The binder covers a largely helical face of the target, a helix-turn-helix DNA-binding domain protein from Caudoviricetes, where a small hydrophobic patch lies among charged side chains. The binder is an antibody Fv with a heavy chain (HC) and a light chain (LC), each numbered sequentially. All structures and outcomes here come from prediction, not measurement, and real binding may differ.

Target sequence: MSGWVGLESLMTAAEVAAVLRAPSSKTVTRYRQQGKLRAVRIGRGYRFDPRDVEAFIEALRAEGKNDAWIKQQEQA

Starting design: VH: EVKLVESGGDLVKPGGSLKLSCAASGFDFSLYDMSWVRQTPDKRLEWVATIWDDGITTYYPDSVKGRFTISRDNAKNTLYLQIDSLKSEDTAIYFCARLLILGAMDYWGQGTSVTVSS VL: DIVMTQSPATLSVTPGDRVSLSCRASQTISAPLHWYQQKSHESPRLLIKFTYALHSGIPSRFSGSGSGSDFTLSINSVEPEDVGVYYCQNGNPSSMTFGGGTKLEIK

Backbone model:
């Protein structure tokens, strides 16, 4: 791991939702609250390291055959 | 081991058509977006098409819109690029690439050569 | 489309030198920037993703930085195997454009 990243390199929940093709940032909040997606607390809000988003997606892909859950979120 | 193998490159005349293929193995092809990138003789890289894992959502640069069609067959683990109305500027090595999030391309094939010459 | 301009076109260095390669976007990009290395007779390989993150298997002498329209790839101590062409890439899925490349040579 290459170390700390600056604030401008972090993603908003809306940006993560777009990458996941999720219906809203509420989906991202749910993943964070479930402990499945790491976040960085910045003031009263949260930001997301792209590496953690990548790791989240890779974990879902490793479950492989059940990726229907992401596809279902894309349809909603 | 992730492997991407392109084929279908050929010597063709201007105005002709060509269909390139990319055979994928070593990963679940149906879970990944895919792109075609070409490298022209001057070594410049040019992205020419992207298709999402859904097989429906596609993107092209203006330079190739209307002439290039990307498609995929997830059951066959194969990506395609149909190139119509070929021009001399389409002369290039064509690579297929696997996409990560945010447009990063983590695996590339070895490429297939297309030469457009009269 | 957003044009990515790399400079210099060619960089001649001595092993051990610290070098910086510039990539400039024609307008501010909202997407992260990625860097690729292409050695002679090989396909490009991903070096740096998300502007700053080292891809798996890439040596720690490589690093990336920048934001907005100005981005830099740094090699803190060039090794002979680093000879090749380096490309930056805008990660916007509807405008994935590459820079023209910087050729790194050993003197």
């Amino acid at each position: 791991m290459s170390g700390w990243v600056g604030l401008e390199s972090l993603m908003t929940a809306a940006e993560v939702a777009a990458v996941l093709r999720a219906p809203s940032s509420k989906t991202v909040t749910r993943y964070r609250q479930q402990g499945k997606l790491r976040a960085v607390r910045i003031g009263r809000g949260y930001r997301f390291d792209p590496r953690d988003v990548e790791a989240f997606i890779e974990a879902l892909r490793a479950e492989g055959k059940n990726d229907a859950w992401i596809k279902q979120q894309e349809q909603a | 081991e992730v492997k991407l193998v392109e084929s279908g490159g050929d010597l063709v005349k201007p105005g002709g058509s060509l269909k390139l293929s990319c055979a994928a193995s070593g990963f679940d092809f149906s879970l990944y977006d895919m792109s075609w990138v070409r490298q022209t003789p001057d070594k410049r890289l040019e992205w020419v098409a992207t298709i999402w894992d859904d097989g429906i959502t596609t993107y092209y640069p203006d330079s190739v819109k209307g002439r290039f069609t990307i498609s995929r067959d997830n059951a066959k683990n194969t990506l395609y690029l149909q190139i119509d109305s070929l021009k001399s500027e389409d002369t290039a090595i064509y690579f297929c690439a696997r996409l990560l999030i945010l447009g990063a391309m983590d695996y590339w094939g070895q490429g297939t050569s297309v030469t457009v010459s009269s | 489309d957003i044009v990515m301009t790399q400079s210099p076109a060619t960089l001649s260095v001595t092993p051990g030198d610290r070098v910086s390669l510039s990539c400039r976007a024609s307008q501010t990009i909202s997407a992260p920037l990625h860097w690729y290395q292409q050695k002679s007779h090989e396909s490009p390989r991903l070096l740096i993703k998300f502007t700053y993150a080292l891809h798996s298997g890439i040596p720690s002498r490589f690093s990336g930085s920048g934001s907005g329209s100005d981005f830099t790839l740094s090699i803190n101590s060039v090794e002979p195997e680093d000879v090749g062409v380096y490309y930056c890439q805008n990660g916007n899925p509807s405008s994935m454009t590459f820079g023209g490349g910087t050729k790194l040579e050993i003197k």

At the start, HC Ile101 and HC Leu102 in CDR-H3 cover the patch, formed by target Met11, Val19, Pro50 and Val53. LC Phe50 in CDR-L2 lies alongside, and framework LC Lys49 pairs with target Glu54. On one flank, CDR-H1 and CDR-H2 meet target Arg21 and Arg61; on the other, LC Tyr52 reaches toward the target's N-terminus. Each design is compared with the parent, the best design up to that point, which is initially this one.

The first design combines LC Phe50 to Leu with LC Tyr52 to Arg, and predicted binding is greatly reduced. In the parent, the phenyl ring lies against target Pro50, Arg51 and Glu54, while the tyrosine contacts target Val5, Ser9 and Arg51 and hydrogen bonds to Asp49. The variant has no reliable placement, so its contacts are unknown. Losing both rings and adding positive charge near target Arg51 are plausible causes.

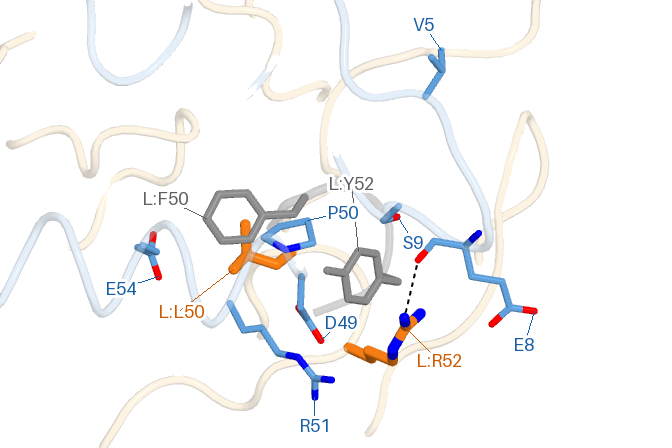
LC Tyr52 to Arg and LC Phe50 to Leu near target Asp49, Pro50, Arg51 and Glu54, with old side chains gray, new ones orange and target residues blue. Each close-up shows one of several predicted models, with close polar atoms joined by dashes; the text follows the consensus of the predictions, so the two can differ.

HC Leu102 to Gly with LC Phe50 to Ser is computed to be strongly unfavorable. The leucine normally covers target Met11, Val19 and Pro50, and the phenylalanine shares Pro50 with it. Glycine and serine offer little nonpolar surface, which may be why no dependable complex emerges.

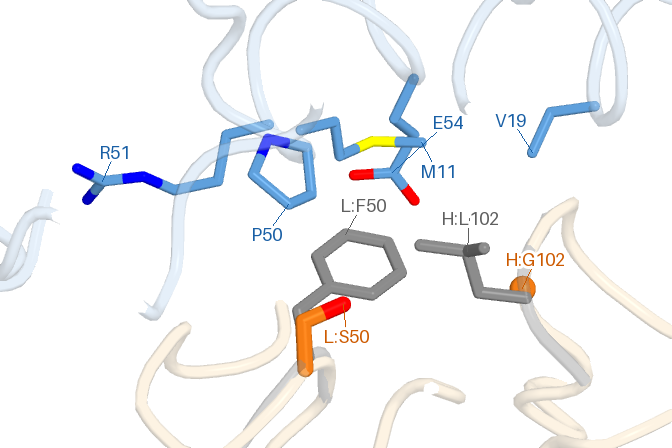
HC Leu102 to Gly and LC Phe50 to Ser, overlaid on the parent's pose, beside target Met11, Val19, Pro50 and Arg51.

Pairing HC Trp52 to Val with LC Ala53 to Ser is predicted to weaken binding. The new residues keep their respective partners, target Arg21 and Arg51, and HC Ile101 gains contact with target Pro50. However, HC Asp53 loses its salt bridge to target Arg21, and LC Tyr52 loses its hold on target Asp49 and Arg51. Valine lacks the broad aromatic face that can support an arginine, a possible reason for the lost bridge.

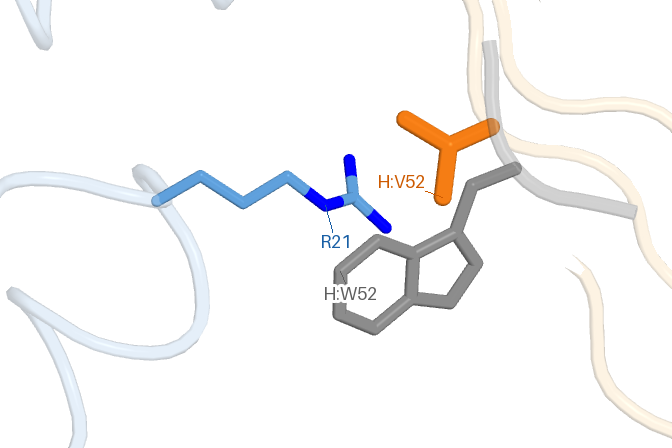
HC Trp52 to Val beside target Arg21.

A design carrying HC Tyr32 to Glu, HC Trp52 to Tyr and LC Tyr52 to Trp is predicted to be highly deleterious. It alters the rings that meet target Arg61, Arg21 and Arg51, respectively, and its position on the target becomes uncertain. Among the possible costs, tryptophan is unlikely to reproduce the LC tyrosine's hydrogen bond to target Asp49.

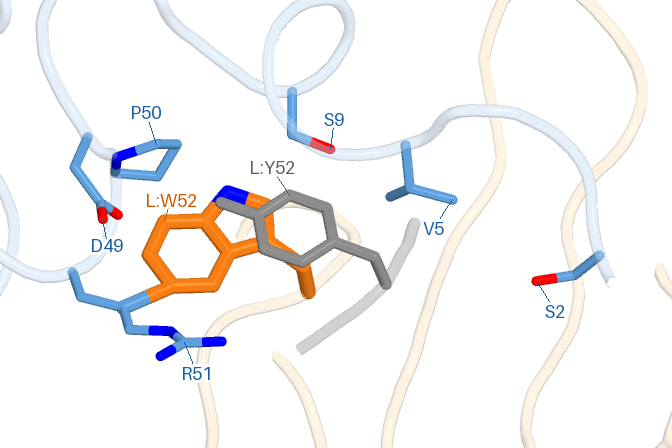
LC Tyr52 to Trp among target Val5, Ser9, Asp49 and Arg51.

With HC Leu31 to Pro, HC Tyr32 to Leu and LC Leu54 to Tyr, predicted binding falls sharply. Both HC residues contact target Arg61 in the parent, Leu31 also through a backbone hydrogen bond, whereas LC Leu54 has no consistent partner. Proline could distort CDR-H1 just as its neighbor loses a ring, but the model offers no settled complex in which to check this.

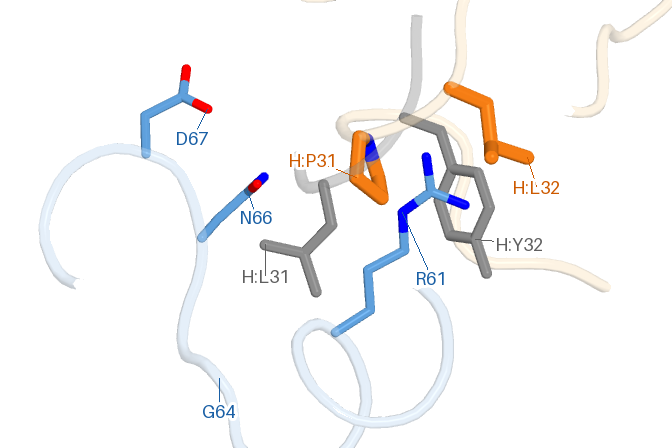
HC Leu31 to Pro and HC Tyr32 to Leu near target Arg61, Gly64 and Asn66.

Changing CDR-H3 by HC Leu100 to His, HC Ile101 to Asn and HC Leu102 to Ile is computed to be very unfavorable. HC Leu100 only grazes target Glu54, but HC Ile101 rests on target Val19, Val53 and Glu54. Asparagine would put a polar amide on a mostly nonpolar site, and isoleucine at 102 branches closer to the backbone than leucine. Either could underlie the failure to find a convincing fit.

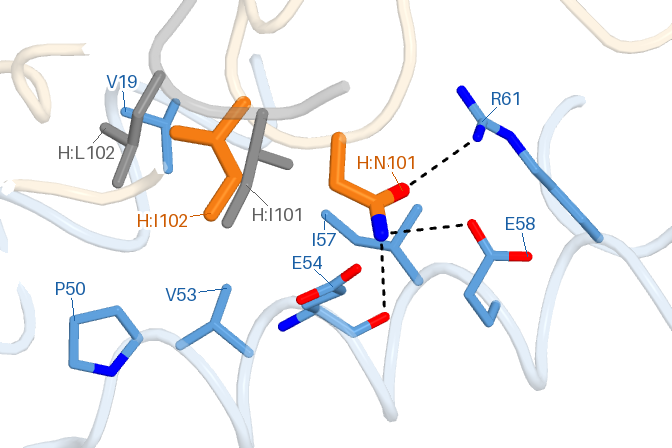
HC Ile101 to Asn and HC Leu102 to Ile with target Val19, Pro50, Val53 and Glu54.

HC Leu31 to Thr, HC Leu100 to Tyr and HC Leu102 to Thr together are predicted to weaken binding severely. Shorter, more polar threonines replace the leucines at target Arg61 and Gly64 and over the hydrophobic patch, while a bulky ring arrives near target Glu54. The docking is unreliable, perhaps because the patch is less well covered.

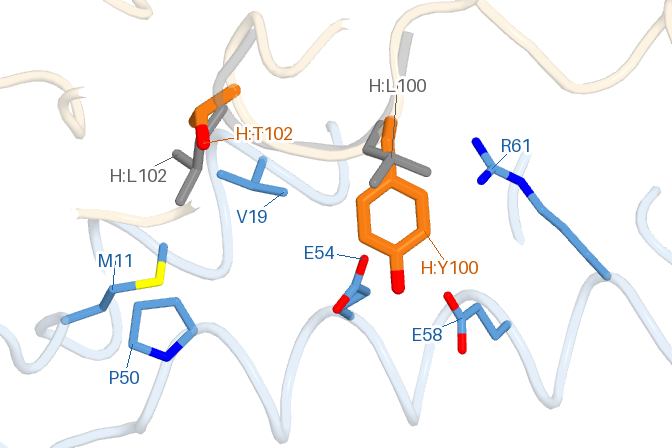
HC Leu102 to Thr and HC Leu100 to Tyr, superimposed on the parent's pose, near target Met11, Val19, Pro50 and Glu54.

Predicted binding is also much reduced by HC Tyr32 to Phe, HC Asp33 to Tyr and LC Phe50 to Ile. The first mutation removes only a hydroxyl, but the second removes a carboxylate paired with target Arg21, and the third takes the flat ring from target Pro50 and Arg51. No trustworthy arrangement remains to show which matters most.

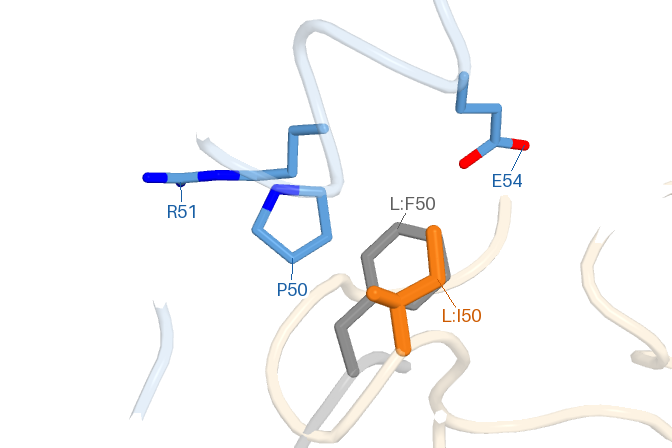
LC Phe50 to Ile beside target Pro50, Arg51 and Glu54.

HC Asp28 to Ser with LC Ala53 to Ser is predicted to be about neutral, and the parent is retained. HC position 28 has no lasting target contact either way. The LC serine meets target Arg51 as the alanine does, and only LC Tyr52's contact with target Val5 disappears. This tolerance suggests that HC Trp52 to Val was the costlier mutation in the earlier pair.

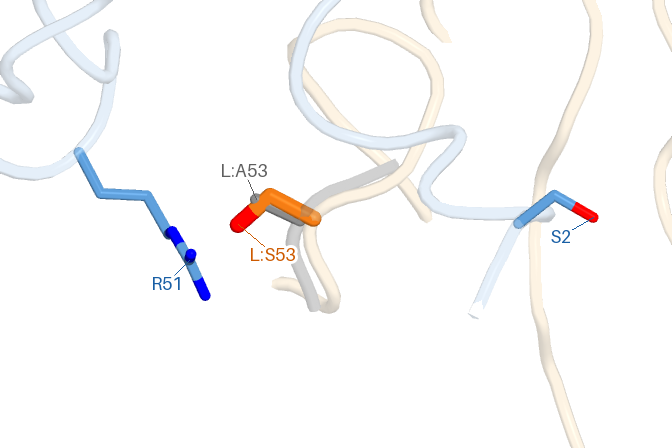
LC Ala53 to Ser near target Ser2 and Arg51.

The combination of HC Asp33 to Glu, HC Asp53 to Tyr and LC Phe50 to Val is computed to be markedly unfavorable. Both aspartates form salt bridges with target Arg21 in the parent; one is now lengthened and the other loses its charge. Valine also offers target Pro50 much less surface than phenylalanine. With the binding mode unresolved, these effects cannot be separated.

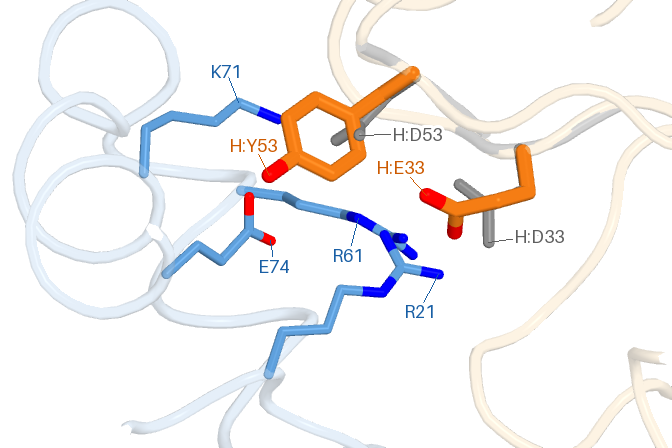
HC Asp53 to Tyr and HC Asp33 to Glu, laid over the parent's pose, with target Arg21, Arg61 and Lys71.

For HC Leu102 to Ile, LC Phe50 to Gln and LC Tyr52 to Leu, predicted binding drops steeply. Two of the original residues converge on target Pro50, and the tyrosine bonds to neighboring Asp49. Reshaping one side chain and making another polar may spoil this cluster, and the Fv is no longer placed with any certainty.

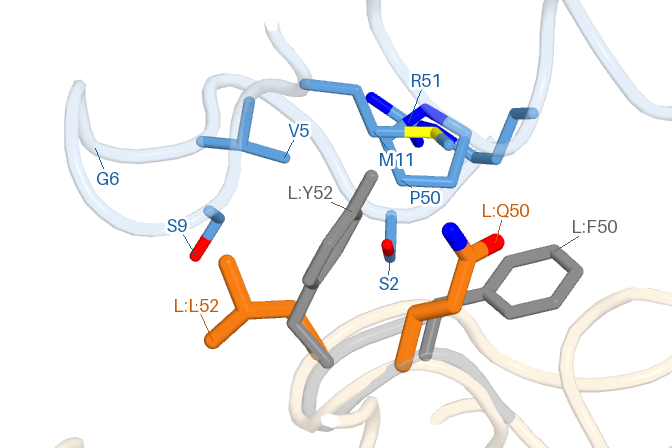
LC Tyr52 to Leu and LC Phe50 to Gln, mapped onto the parent's pose, near target Val5, Ser9, Pro50 and Arg51.

Introducing HC Tyr32 to His, LC Lys49 to His and LC Tyr52 to Leu is predicted to be strongly deleterious. Histidine is shorter than lysine and mostly uncharged at neutral pH, so it probably cannot maintain the salt bridge to target Glu54. The tyrosines at target Arg61 and Asp49 also go, and no clear complex is predicted.

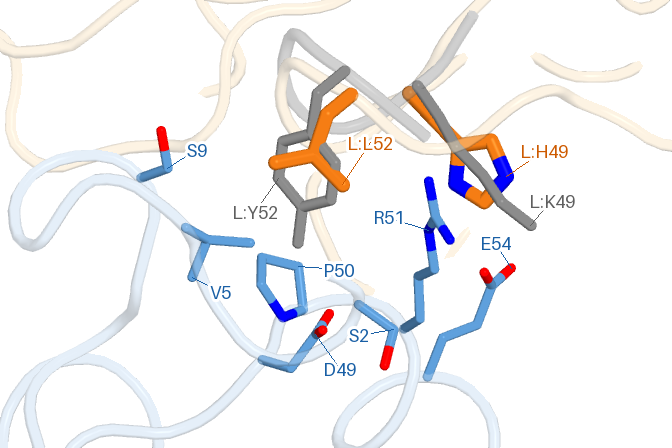
LC Tyr52 to Leu and LC Lys49 to His with target Ser9, Asp49, Arg51 and Glu54.

HC Leu31 to Phe, HC Ile101 to Leu and LC Tyr52 to Asn are predicted to weaken binding greatly. The design adds bulk at target Arg61, shifts the branch point of the side chain over target Val19 and Val53, and shortens the residue reaching target Asp49. Its placement is too uncertain for contacts to explain the loss.

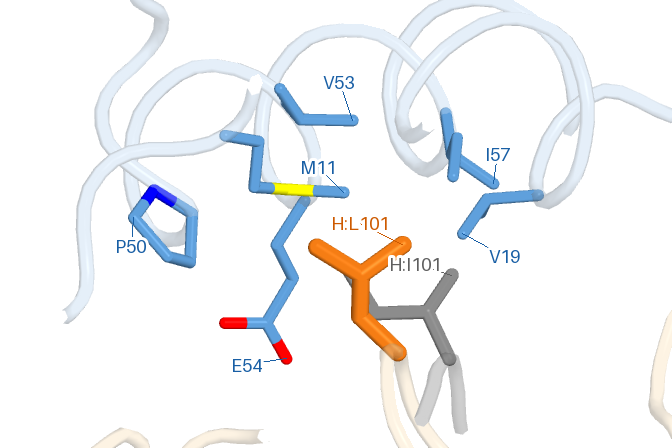
HC Ile101 to Leu among target Val19, Pro50, Val53 and Glu54.

With HC Asp53 to Pro, LC Thr51 to Arg and LC Tyr52 to Asn, predicted binding is improved, and this design becomes the parent. LC Arg51 hydrogen bonds to target Ser9, where threonine had no regular contact, and HC Ile101 extends to target Pro50. Meanwhile, the proline only brushes target Arg21, and the asparagine gives up the tyrosine's contacts except for a slight touch on target Ser9. The arginine's reach may outweigh these losses, though no mutation is isolated. Evidently neither HC Asp53 nor LC Tyr52 is indispensable in this setting.

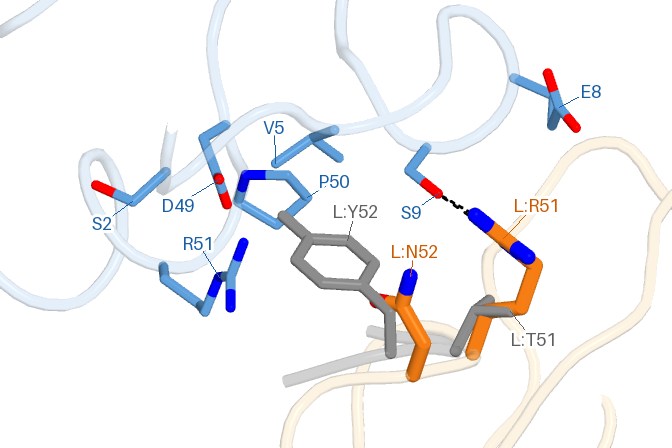
LC Tyr52 to Asn and LC Thr51 to Arg near target Glu8, Ser9, Asp49 and Arg51.

On this new parent, HC Asp33 to Gln with HC Pro53 to Gln is computed to be highly unfavorable, and no credible complex forms. The proline contributes little direct contact, but HC Asp33 supplies the remaining salt bridge to target Arg21. Losing it is a likely cause, although glutamate also failed in an earlier combination, so geometry may matter as well as charge.

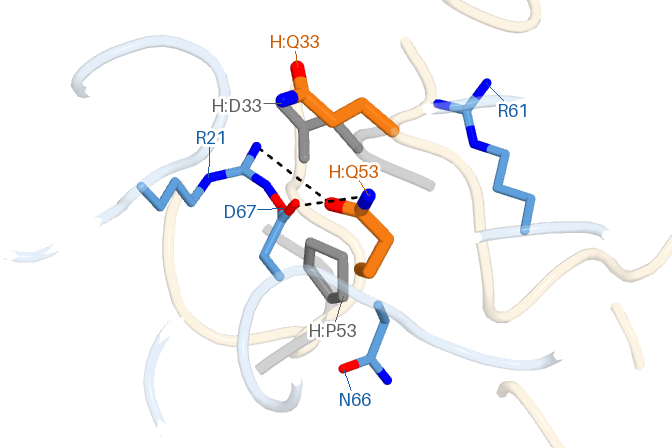
HC Pro53 to Gln and HC Asp33 to Gln near target Arg21, Arg61 and Asp67.

HC Asp28 to Ser with LC Leu33 to Phe is predicted to be beneficial, and both mutations pass into the parent. Neither position consistently touches the target, before or after. Instead, LC Arg51 gains a salt bridge to target Glu8 and settles against Ser9, while the LC Gly68 backbone hydrogen bonds to target Glu8 and LC Ser67 loses contact with it. Since the HC mutation appeared in a neutral pair earlier, the larger ring in CDR-L1 may be repositioning nearby loops, but this remains an inference.

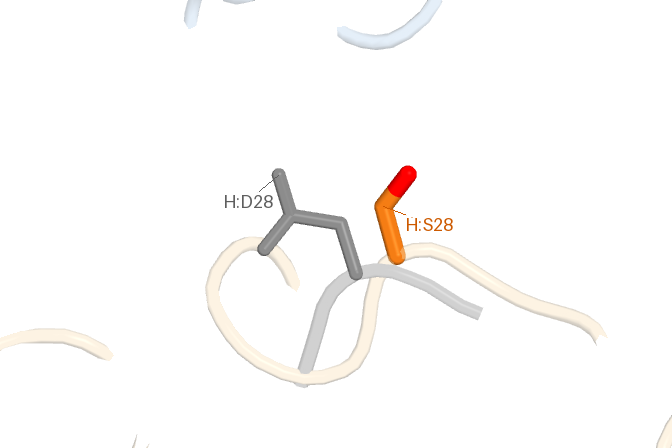
HC Asp28 to Ser, with no target residue near enough to be shown.

Combining HC Tyr32 to His with LC Phe50 to Leu leaves predicted binding far below the parent's. The tyrosine now hydrogen bonds to target Glu58 as well as lying against Arg61, and histidine may be too short to do both. Leucine again removes the ring from target Pro50, Arg51 and Glu54, and the orientation of the Fv becomes doubtful.

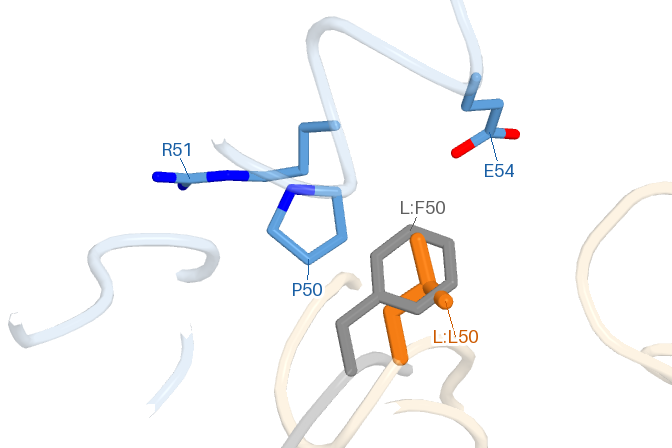
LC Phe50 to Leu next to target Pro50, Arg51 and Glu54.

HC Ser30 to Asp, HC Ile101 to Ser and LC Phe50 to Leu are predicted to weaken binding substantially. Here the Fv shifts. HC Ser101 leaves target Val19, Pro50, Val53 and Glu54, contacting Ile57 and making a backbone hydrogen bond to Glu58. The LC leucine keeps the phenylalanine's partners, and HC position 30 stays out of contact. HC Leu100 and Leu102 gain contacts, but LC Arg51 and Gly68 lose their bonds to target Glu8. Serine probably cannot anchor the loop on the hydrophobic patch.

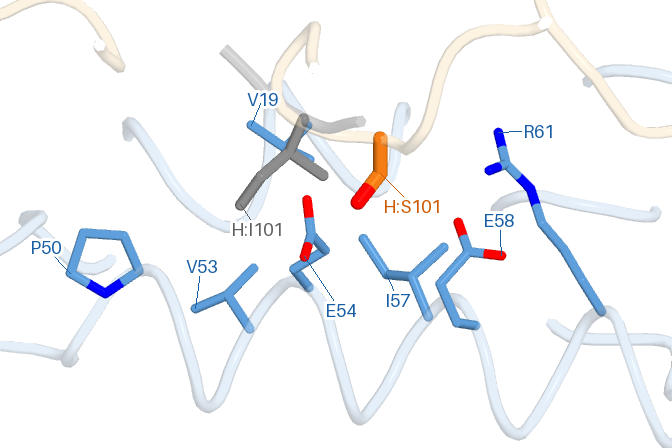
HC Ile101 to Ser with target Val19, Val53, Ile57 and Glu58.

The best design overall carries HC Asp28 to Ser, HC Asp53 to Pro, LC Leu33 to Phe, LC Thr51 to Arg and LC Tyr52 to Asn. Its predicted binding is greatly improved over the start, with moderate confidence in the modelled interface.

Final design: VH: EVKLVESGGDLVKPGGSLKLSCAASGFSFSLYDMSWVRQTPDKRLEWVATIWPDGITTYYPDSVKGRFTISRDNAKNTLYLQIDSLKSEDTAIYFCARLLILGAMDYWGQGTSVTVSS VL: DIVMTQSPATLSVTPGDRVSLSCRASQTISAPFHWYQQKSHESPRLLIKFRNALHSGIPSRFSGSGSGSDFTLSINSVEPEDVGVYYCQNGNPSSMTFGGGTKLEIK

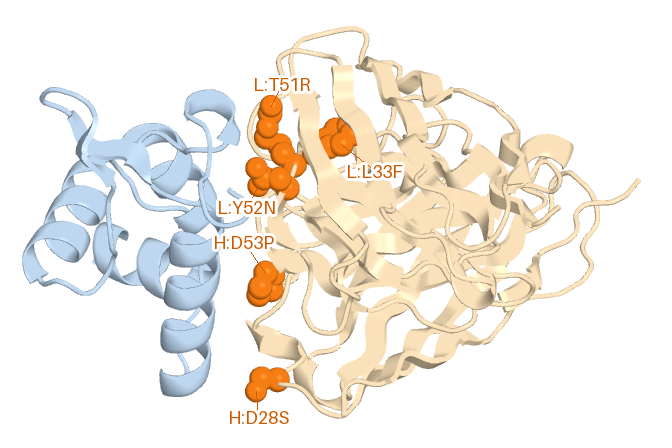
The whole final complex, with the target pale blue, the binder pale orange and side chains that differ from the start as orange spheres.

The predictions favor a nonpolar center: HC Ile101 over target Val19, Pro50 and Val53, HC Leu102 at target Met11, and aromatic LC Phe50 against target Pro50 and Arg51. Around it, they favor complementary charges, with HC Asp33 at target Arg21, LC Lys49 at target Glu54, and LC Arg51 at target Glu8 and Ser9. HC Trp52 and HC Tyr32 supply rings for target Arg21 and Arg61, while the backbones of HC Leu31 and LC Gly68 bond to target Arg61 and Glu8. HC Asp33 also sits near target Asp67, a possible source of repulsion.

The predictions argue against shrinking the central residues, making them polar, or neutralizing HC Asp33 or LC Lys49. Even conservative swaps at the center appear only in poorly performing designs, though always alongside other mutations, so each position's role is inferred. There is more freedom at HC positions 28 and 53 and LC positions 52 and 53, and the computed gains coincide with new polar contacts to target Glu8 and Ser9 while the central residues are preserved.